Designing a nanobody against the UPF0235 protein ISR53_10505

The target is the UPF0235 protein ISR53_10505 from Rhodospirillales bacteria, or possibly one domain of it. The site spans its N-terminal segment, neighbouring strands and the helical region near its C-terminus. Every structure and binding effect described here comes from computation, not from experiment.

Target sequence: MSPCSPFSGVQGGVRVRLRLNPKASANRISGLTTDPDGNAVLKATVTAVPEDGKANAALIKMLAREWKLAKSGFDIIHGATGQNKTVFVAGGTEQLLKKLQNWASHKLGNETS

Starting nanobody: QVQLVESGGGLVQAGGSLRLSCAASGRTRFLSSMGWFRQAQGKEREFVATIRLSDGSTYYTNSVKGRFTISRDDATNTVYLQMNSLKPEDTAIYYCAAALVNLGNYVPDPSLYVYWGQGTQVTVSS

Residues are numbered sequentially along each chain, without an antibody numbering scheme. Every substitution is in the nanobody, and target residues are marked as such. Each trial is built on and compared with the baseline, the best design so far, which stays the same unless a replacement is named.

1. Problem: F30 in CDR1 rests against target P3, L32, T33, A40 and L108, while N102 in CDR3 hydrogen-bonds to target S5, F7 and S8. What happens with F30V and N102Y together? Solution: Predicted binding is greatly reduced, and no reliable pose emerges. Valine may underfill the hydrophobic patch, and tyrosine lacks asparagine's compact hydrogen-bonding amide, but their effects cannot be separated.

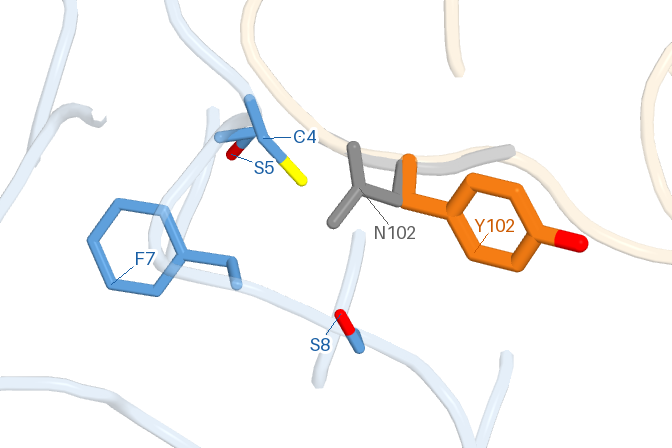
N102Y is overlaid on the baseline pose near target C4, S5, F7 and S8, with the old side chain gray, the new one orange and target residues blue. Throughout, dashed lines are the polar contacts of just the one model drawn; some don't hold up in repeat predictions, and the text doesn't count them.

2. Problem: In CDR3, A99 grazes target Q101, and Y106 lies against target T93, E94 and L97. How does A99V with Y106P fare? Solution: The pair is predicted to be strongly deleterious, leaving the placement of the nanobody uncertain. Proline removes an aromatic surface and restricts the backbone, which could disrupt the loop, though neither substitution is tested alone.

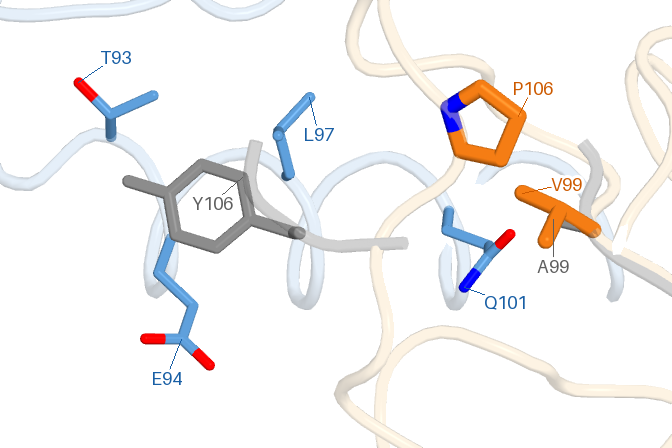
A99V and Y106P are overlaid on the baseline pose beside target T93, E94, L97 and Q101.

3. Problem: Y115, at the end of CDR3, only brushes target S105 and L108. What does Y115S do? Solution: The variant is a much poorer predicted binder and has no dependable pose. Such light contacts hardly explain the loss, so the ring may instead support the nanobody's own loop structure.

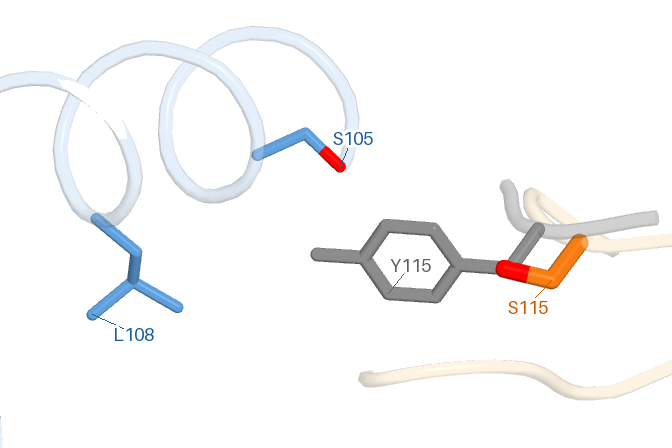
Y115S is shown with target S105 and L108.

4. Problem: V114 in CDR3 sits against target Q101 and S105. What follows from V114Y? Solution: It comes out behind in the prediction. Tyrosine keeps those neighbours, reaches target N102 and hydrogen-bonds to target S105, but the nanobody's F30 loses target T33 and A40, and its L100 loses target A104. The bulky ring may shift the nanobody, costing more than the added contacts repay.

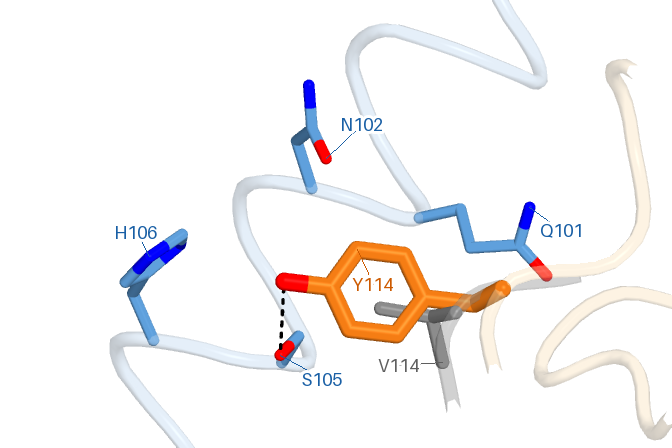
V114Y is shown with target Q101, N102, S105 and H106.

5. Problem: F30 covers the patch around target L32 and L108, and V114 meets target Q101 and S105. What do F30W and V114L do together? Solution: Predicted binding is improved, and this becomes the baseline. Tryptophan retains phenylalanine's partners and adds target T34, while leucine touches only target Q101. The nanobody's N102 gains a backbone hydrogen bond with target G9 but loses one to target F7. Fuller coverage of the patch is a plausible cause, although the credit belongs to the pair.

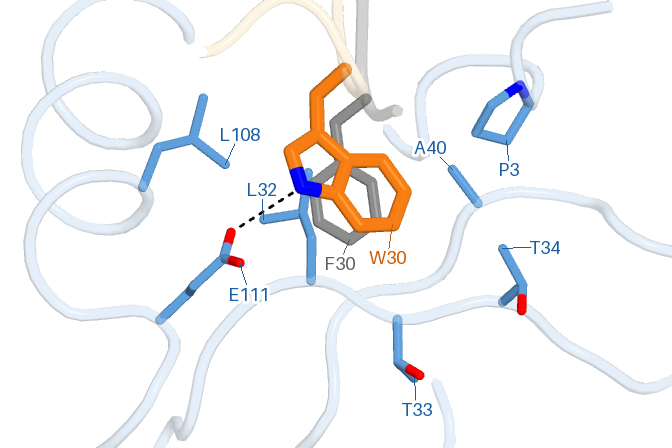
F30W is shown with target P3, L32, T33, T34, A40 and L108.

6. Problem: D55 in CDR2 has no lasting target contact, and A99 lies just within reach of target Q101. What is the effect of D55N with A99Q? Solution: The design is predicted to bind far worse, with no trustworthy pose. The contacts offer no explanation. A long polar glutamine might fit badly at the base of CDR3, or the lost charge might matter within CDR2.

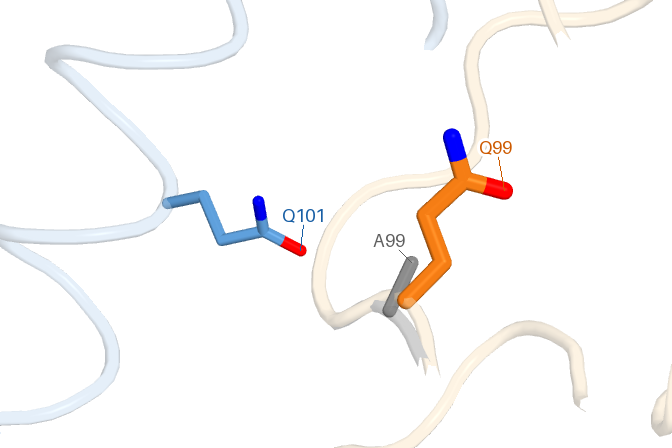
A99Q is overlaid on the baseline pose near target Q101.

7. Problem: S54 in CDR2 touches target C4. How does S54Y compare? Solution: The substitution is predicted to be neutral and is not kept. Tyrosine adds contact with target S2, and the nanobody's S111 gains a hydrogen bond to target E94. There seems to be room for a ring here, but little reward for it.

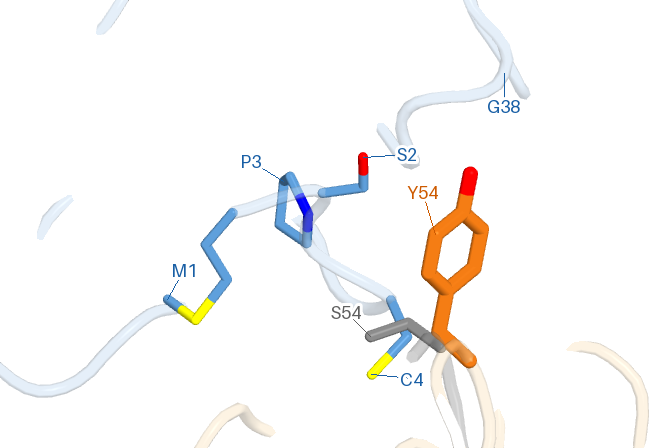
S54Y is shown with target M1, S2, P3 and C4.

8. Problem: G104 in CDR3 makes only glancing contact with target G9. What does G104L bring? Solution: It falls far behind in the prediction. Leucine still only skims that residue. Despite some gains elsewhere, the nanobody's S54, Y106 and L112 lose target C4, E94 and L97, respectively. Glycine may permit a loop shape that leucine cannot easily adopt.

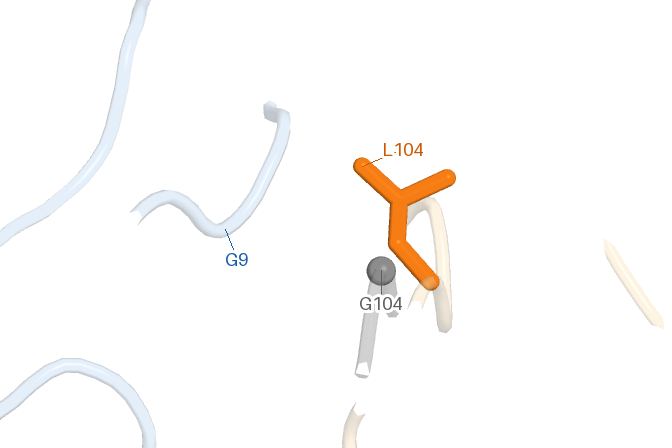
G104L is shown with target G9.

9. Problem: S32 in CDR1 lightly touches target S5, and V101 in CDR3 nestles among target F7, L97 and Q101. What comes of S32N with V101Q? Solution: Predicted binding is sharply reduced, and the model finds no convincing pose. A polar amide between the target's phenylalanine and leucine is the likelier culprit, but S32N may contribute.

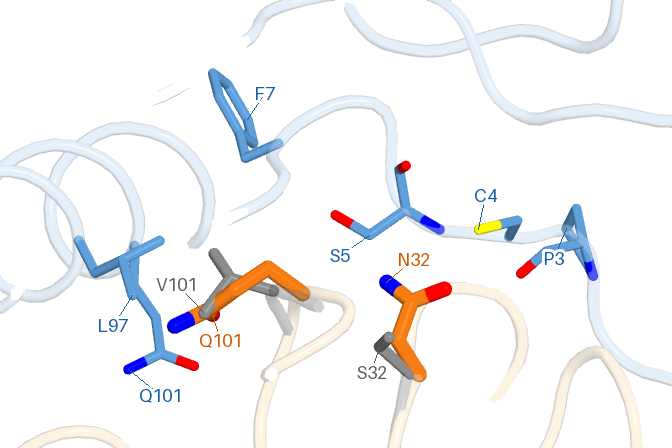
V101Q and S32N are overlaid on the baseline pose near target P3, C4, S5, F7, L97 and Q101.

10. Problem: L112 in CDR3 lies against target E94, L97 and K98, and its backbone hydrogen-bonds to target Q101. How does L112Y perform? Solution: It is predicted to bind much worse. Tyrosine keeps all those contacts, but the nanobody's N102 loses its backbone bond with target G9, and its Y106 trades target E94 for L97. The larger ring may distort CDR3, although these shifts seem modest for so large a loss.

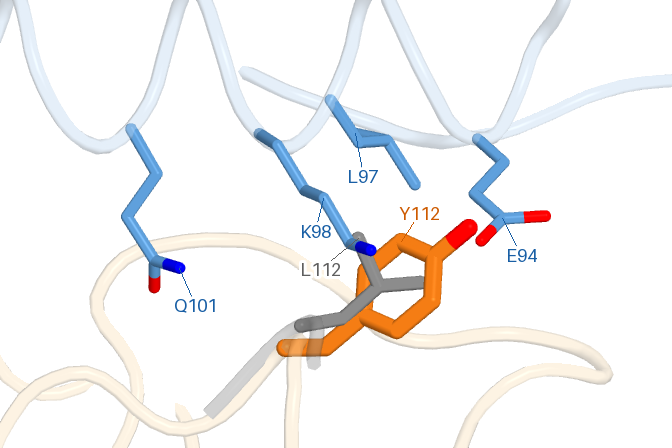
L112Y is shown with target E94, L97, K98 and Q101.

11. Problem: L31 in CDR1 brushes target S2 and P3. What results from L31Q? Solution: The variant is a poorer predicted binder. Glutamine makes no stable contact, the nanobody's W30 loses target P3, and its R27 loses a hydrogen bond to the backbone of target L108. Leucine may help hold CDR1 in position for its neighbours.

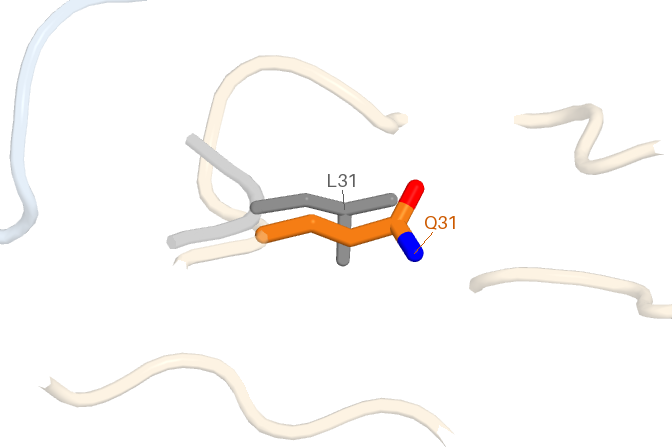
L31Q is shown with no target residue close enough to be drawn.

12. Problem: D109 in CDR3 sits near target E94, which is also negatively charged. What does D109N change? Solution: The substitution is predicted to be beneficial and joins the baseline. Asparagine hydrogen-bonds to target E94. Its amide is about the size of the carboxylate it replaces, so it probably turns repulsion into attraction without disturbing the loop.

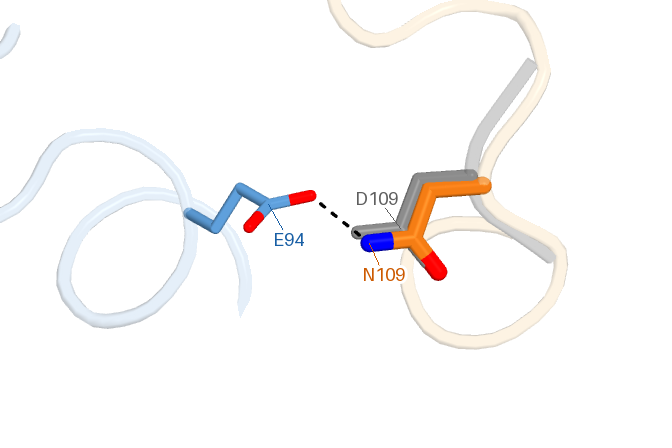
D109N is shown with target E94.

13. Problem: L53 in CDR2 grazes target S2, while N105 in CDR3 has no persistent target contact. How do L53W and N105G fare together? Solution: Predicted binding is reduced. Tryptophan both rests on and hydrogen-bonds to target S2, and glycine stays out of contact, so the contacts do not account for the result. Extra bulk in CDR2 or extra flexibility in CDR3 could be responsible.

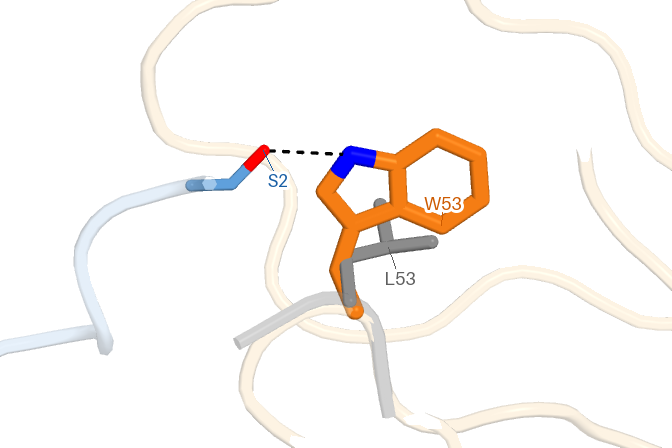
L53W is shown with target S2.

14. Problem: N109 hydrogen-bonds to target E94, and L112 contacts target E94, L97, K98 and Q101. What happens with N109K and L112Q? Solution: The combination is predicted to be highly deleterious, and no pose is well supported. Lysine could in principle pair with target E94, but it might also be repelled by target K98, while glutamine gives up leucine's hydrophobic surface. The trial cannot apportion the blame.

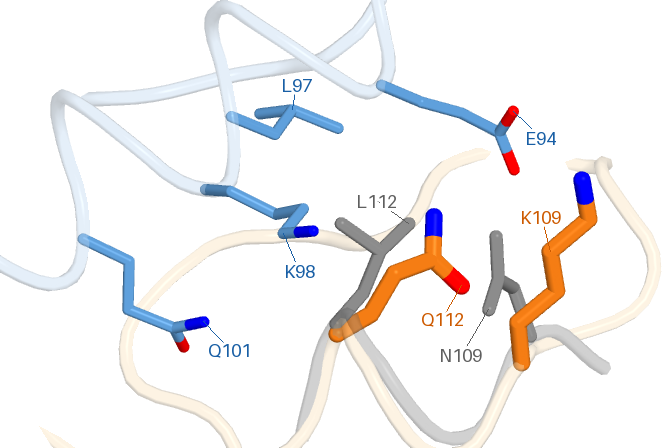
L112Q and N109K are overlaid on the baseline pose beside target E94, L97, K98 and Q101.

15. Problem: L53 and Y115 make only faint contact with target S2 and S105, respectively. What do L53F and Y115F do? Solution: The pair comes out behind in the prediction. F53 remains marginal and F115 has no steady contact, which explains little. Both aromatic replacements at position 53 accompany a loss, but each has a partner substitution, and here the missing tyrosine hydroxyl may matter.

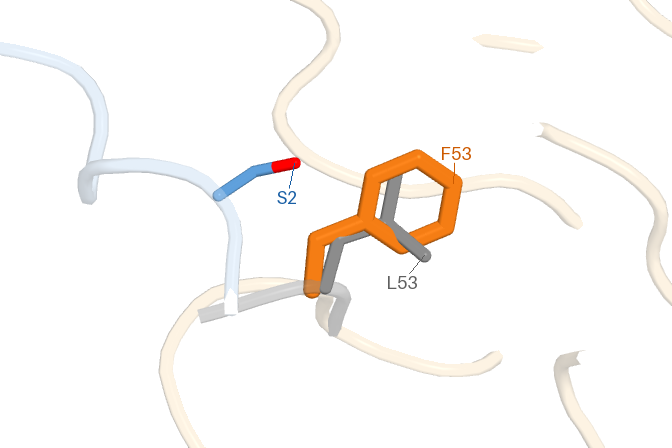
L53F is shown with target S2.

16. Problem: In CDR3, L103 skims target L97 and S111 skims target K98. How does L103Y with S111D compare? Solution: This is a far poorer predicted binder. Tyrosine settles against target L97, but the nanobody's L112 loses that residue and its Y106 loses target T93 and E94. Aspartate still hardly reaches target K98. The ring may displace its neighbours, or the new negative charge may sit too near target E94.

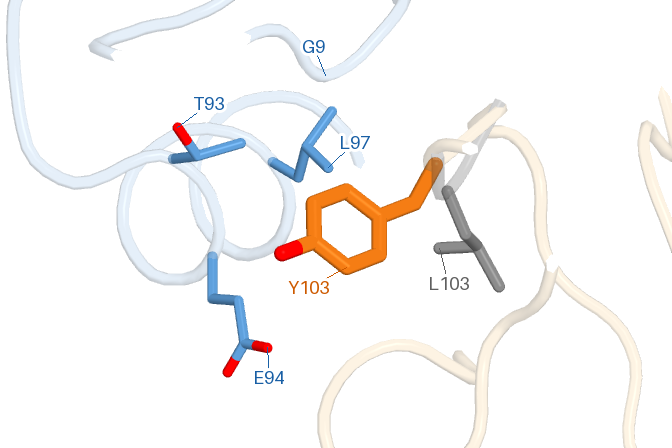
L103Y is shown with target G9, T93, E94 and L97.

17. Problem: W30 covers target P3, L32, T33, T34, A40 and L108, and N102 hydrogen-bonds to target S5, F7, S8 and G9. What is the effect of W30H with N102Y? Solution: Predicted binding is greatly reduced. Histidine retains only target L32 and L108. Tyrosine preserves the backbone pairing with target F7 and G9 but loses the bonds to target S5 and S8. As in trial 1, a smaller residue at 30 comes with tyrosine at 102, so either or both may be at fault.

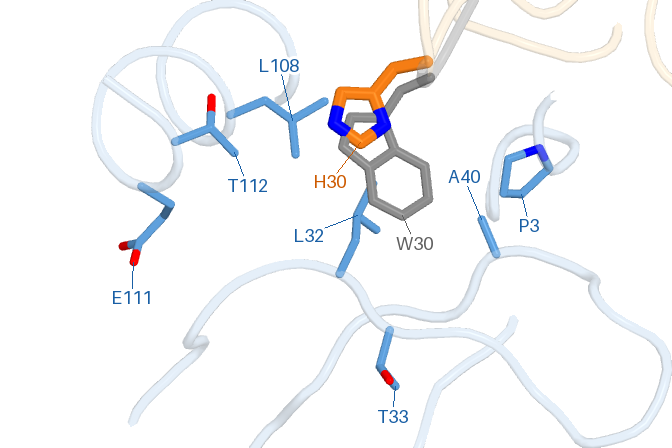
W30H is shown with target P3, L32, T33, A40 and L108.

18. Problem: R52 in CDR2 has no lasting target contact, and A99 only grazes target Q101. What comes of R52S with A99V? Solution: The design is predicted to bind better and becomes the baseline. Valine now rests against target Q101. Serine makes no steady contact, but the neighbouring L53 gains a backbone hydrogen bond with target S2, perhaps because CDR2 can settle closer. Neither substitution earns sole credit, though A99V's presence here points to Y106P as the likelier problem in trial 2.

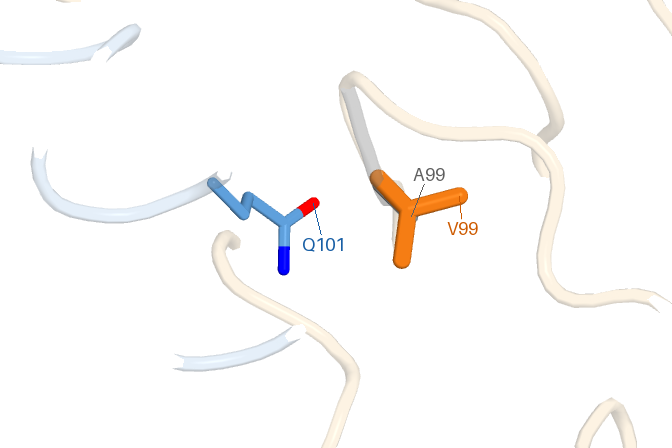
A99V is shown with target Q101.

The best design overall is the one from trial 18, which carries F30W, R52S, A99V, D109N and V114L. It is a far better predicted binder than the starting nanobody, and its interface is modelled with confidence.

Final nanobody: QVQLVESGGGLVQAGGSLRLSCAASGRTRWLSSMGWFRQAQGKEREFVATISLSDGSTYYTNSVKGRFTISRDDATNTVYLQMNSLKPEDTAIYYCAAVLVNLGNYVPNPSLYLYWGQGTQVTVSS

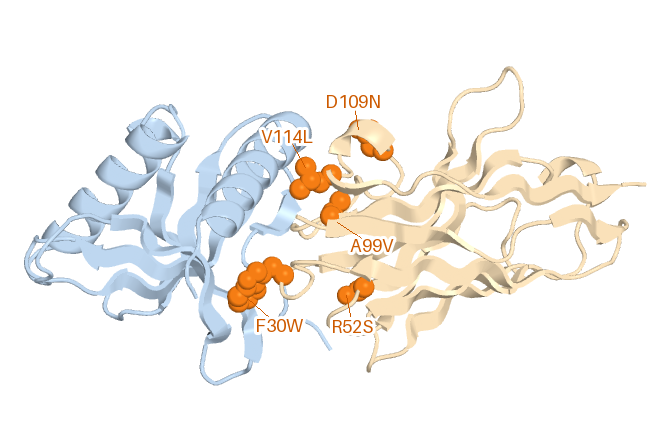
The whole final complex is shown with the target pale blue, the nanobody pale orange and the side chains that differ from the start as orange spheres.

The predictions favor a large aromatic side chain at nanobody position 30, covering target P3, L32, T33, T34, A40 and L108. Along the target's helix, they favor aliphatic residues: V101 against target F7 and L97, L112 against target L97 and K98, and V99, L100 and L114 around target Q101. Near target E94, the preferred arrangement is the nanobody's Y106 ring together with a neutral hydrogen-bond donor at 109.

The target's N-terminal segment is held largely by hydrogen bonds. The nanobody's N102 pairs with the backbone of target F7 and G9 and bonds to target S8, while the backbones of its L31, L53 and L100 engage target S2 or S5. The predictions also favor keeping L31, G104 and Y115, which may shape the nanobody's loops despite little direct contact.

They disfavor a negative charge at 109 and tyrosine at 112 or 114. Less certainly, because these come from paired substitutions, they disfavor smaller residues at 30, glutamine at 99, 101 or 112, aromatic rings at 53, 102 or 103, and proline at 106. On this target, bulky side chains that add local contacts often do so without improving predicted binding.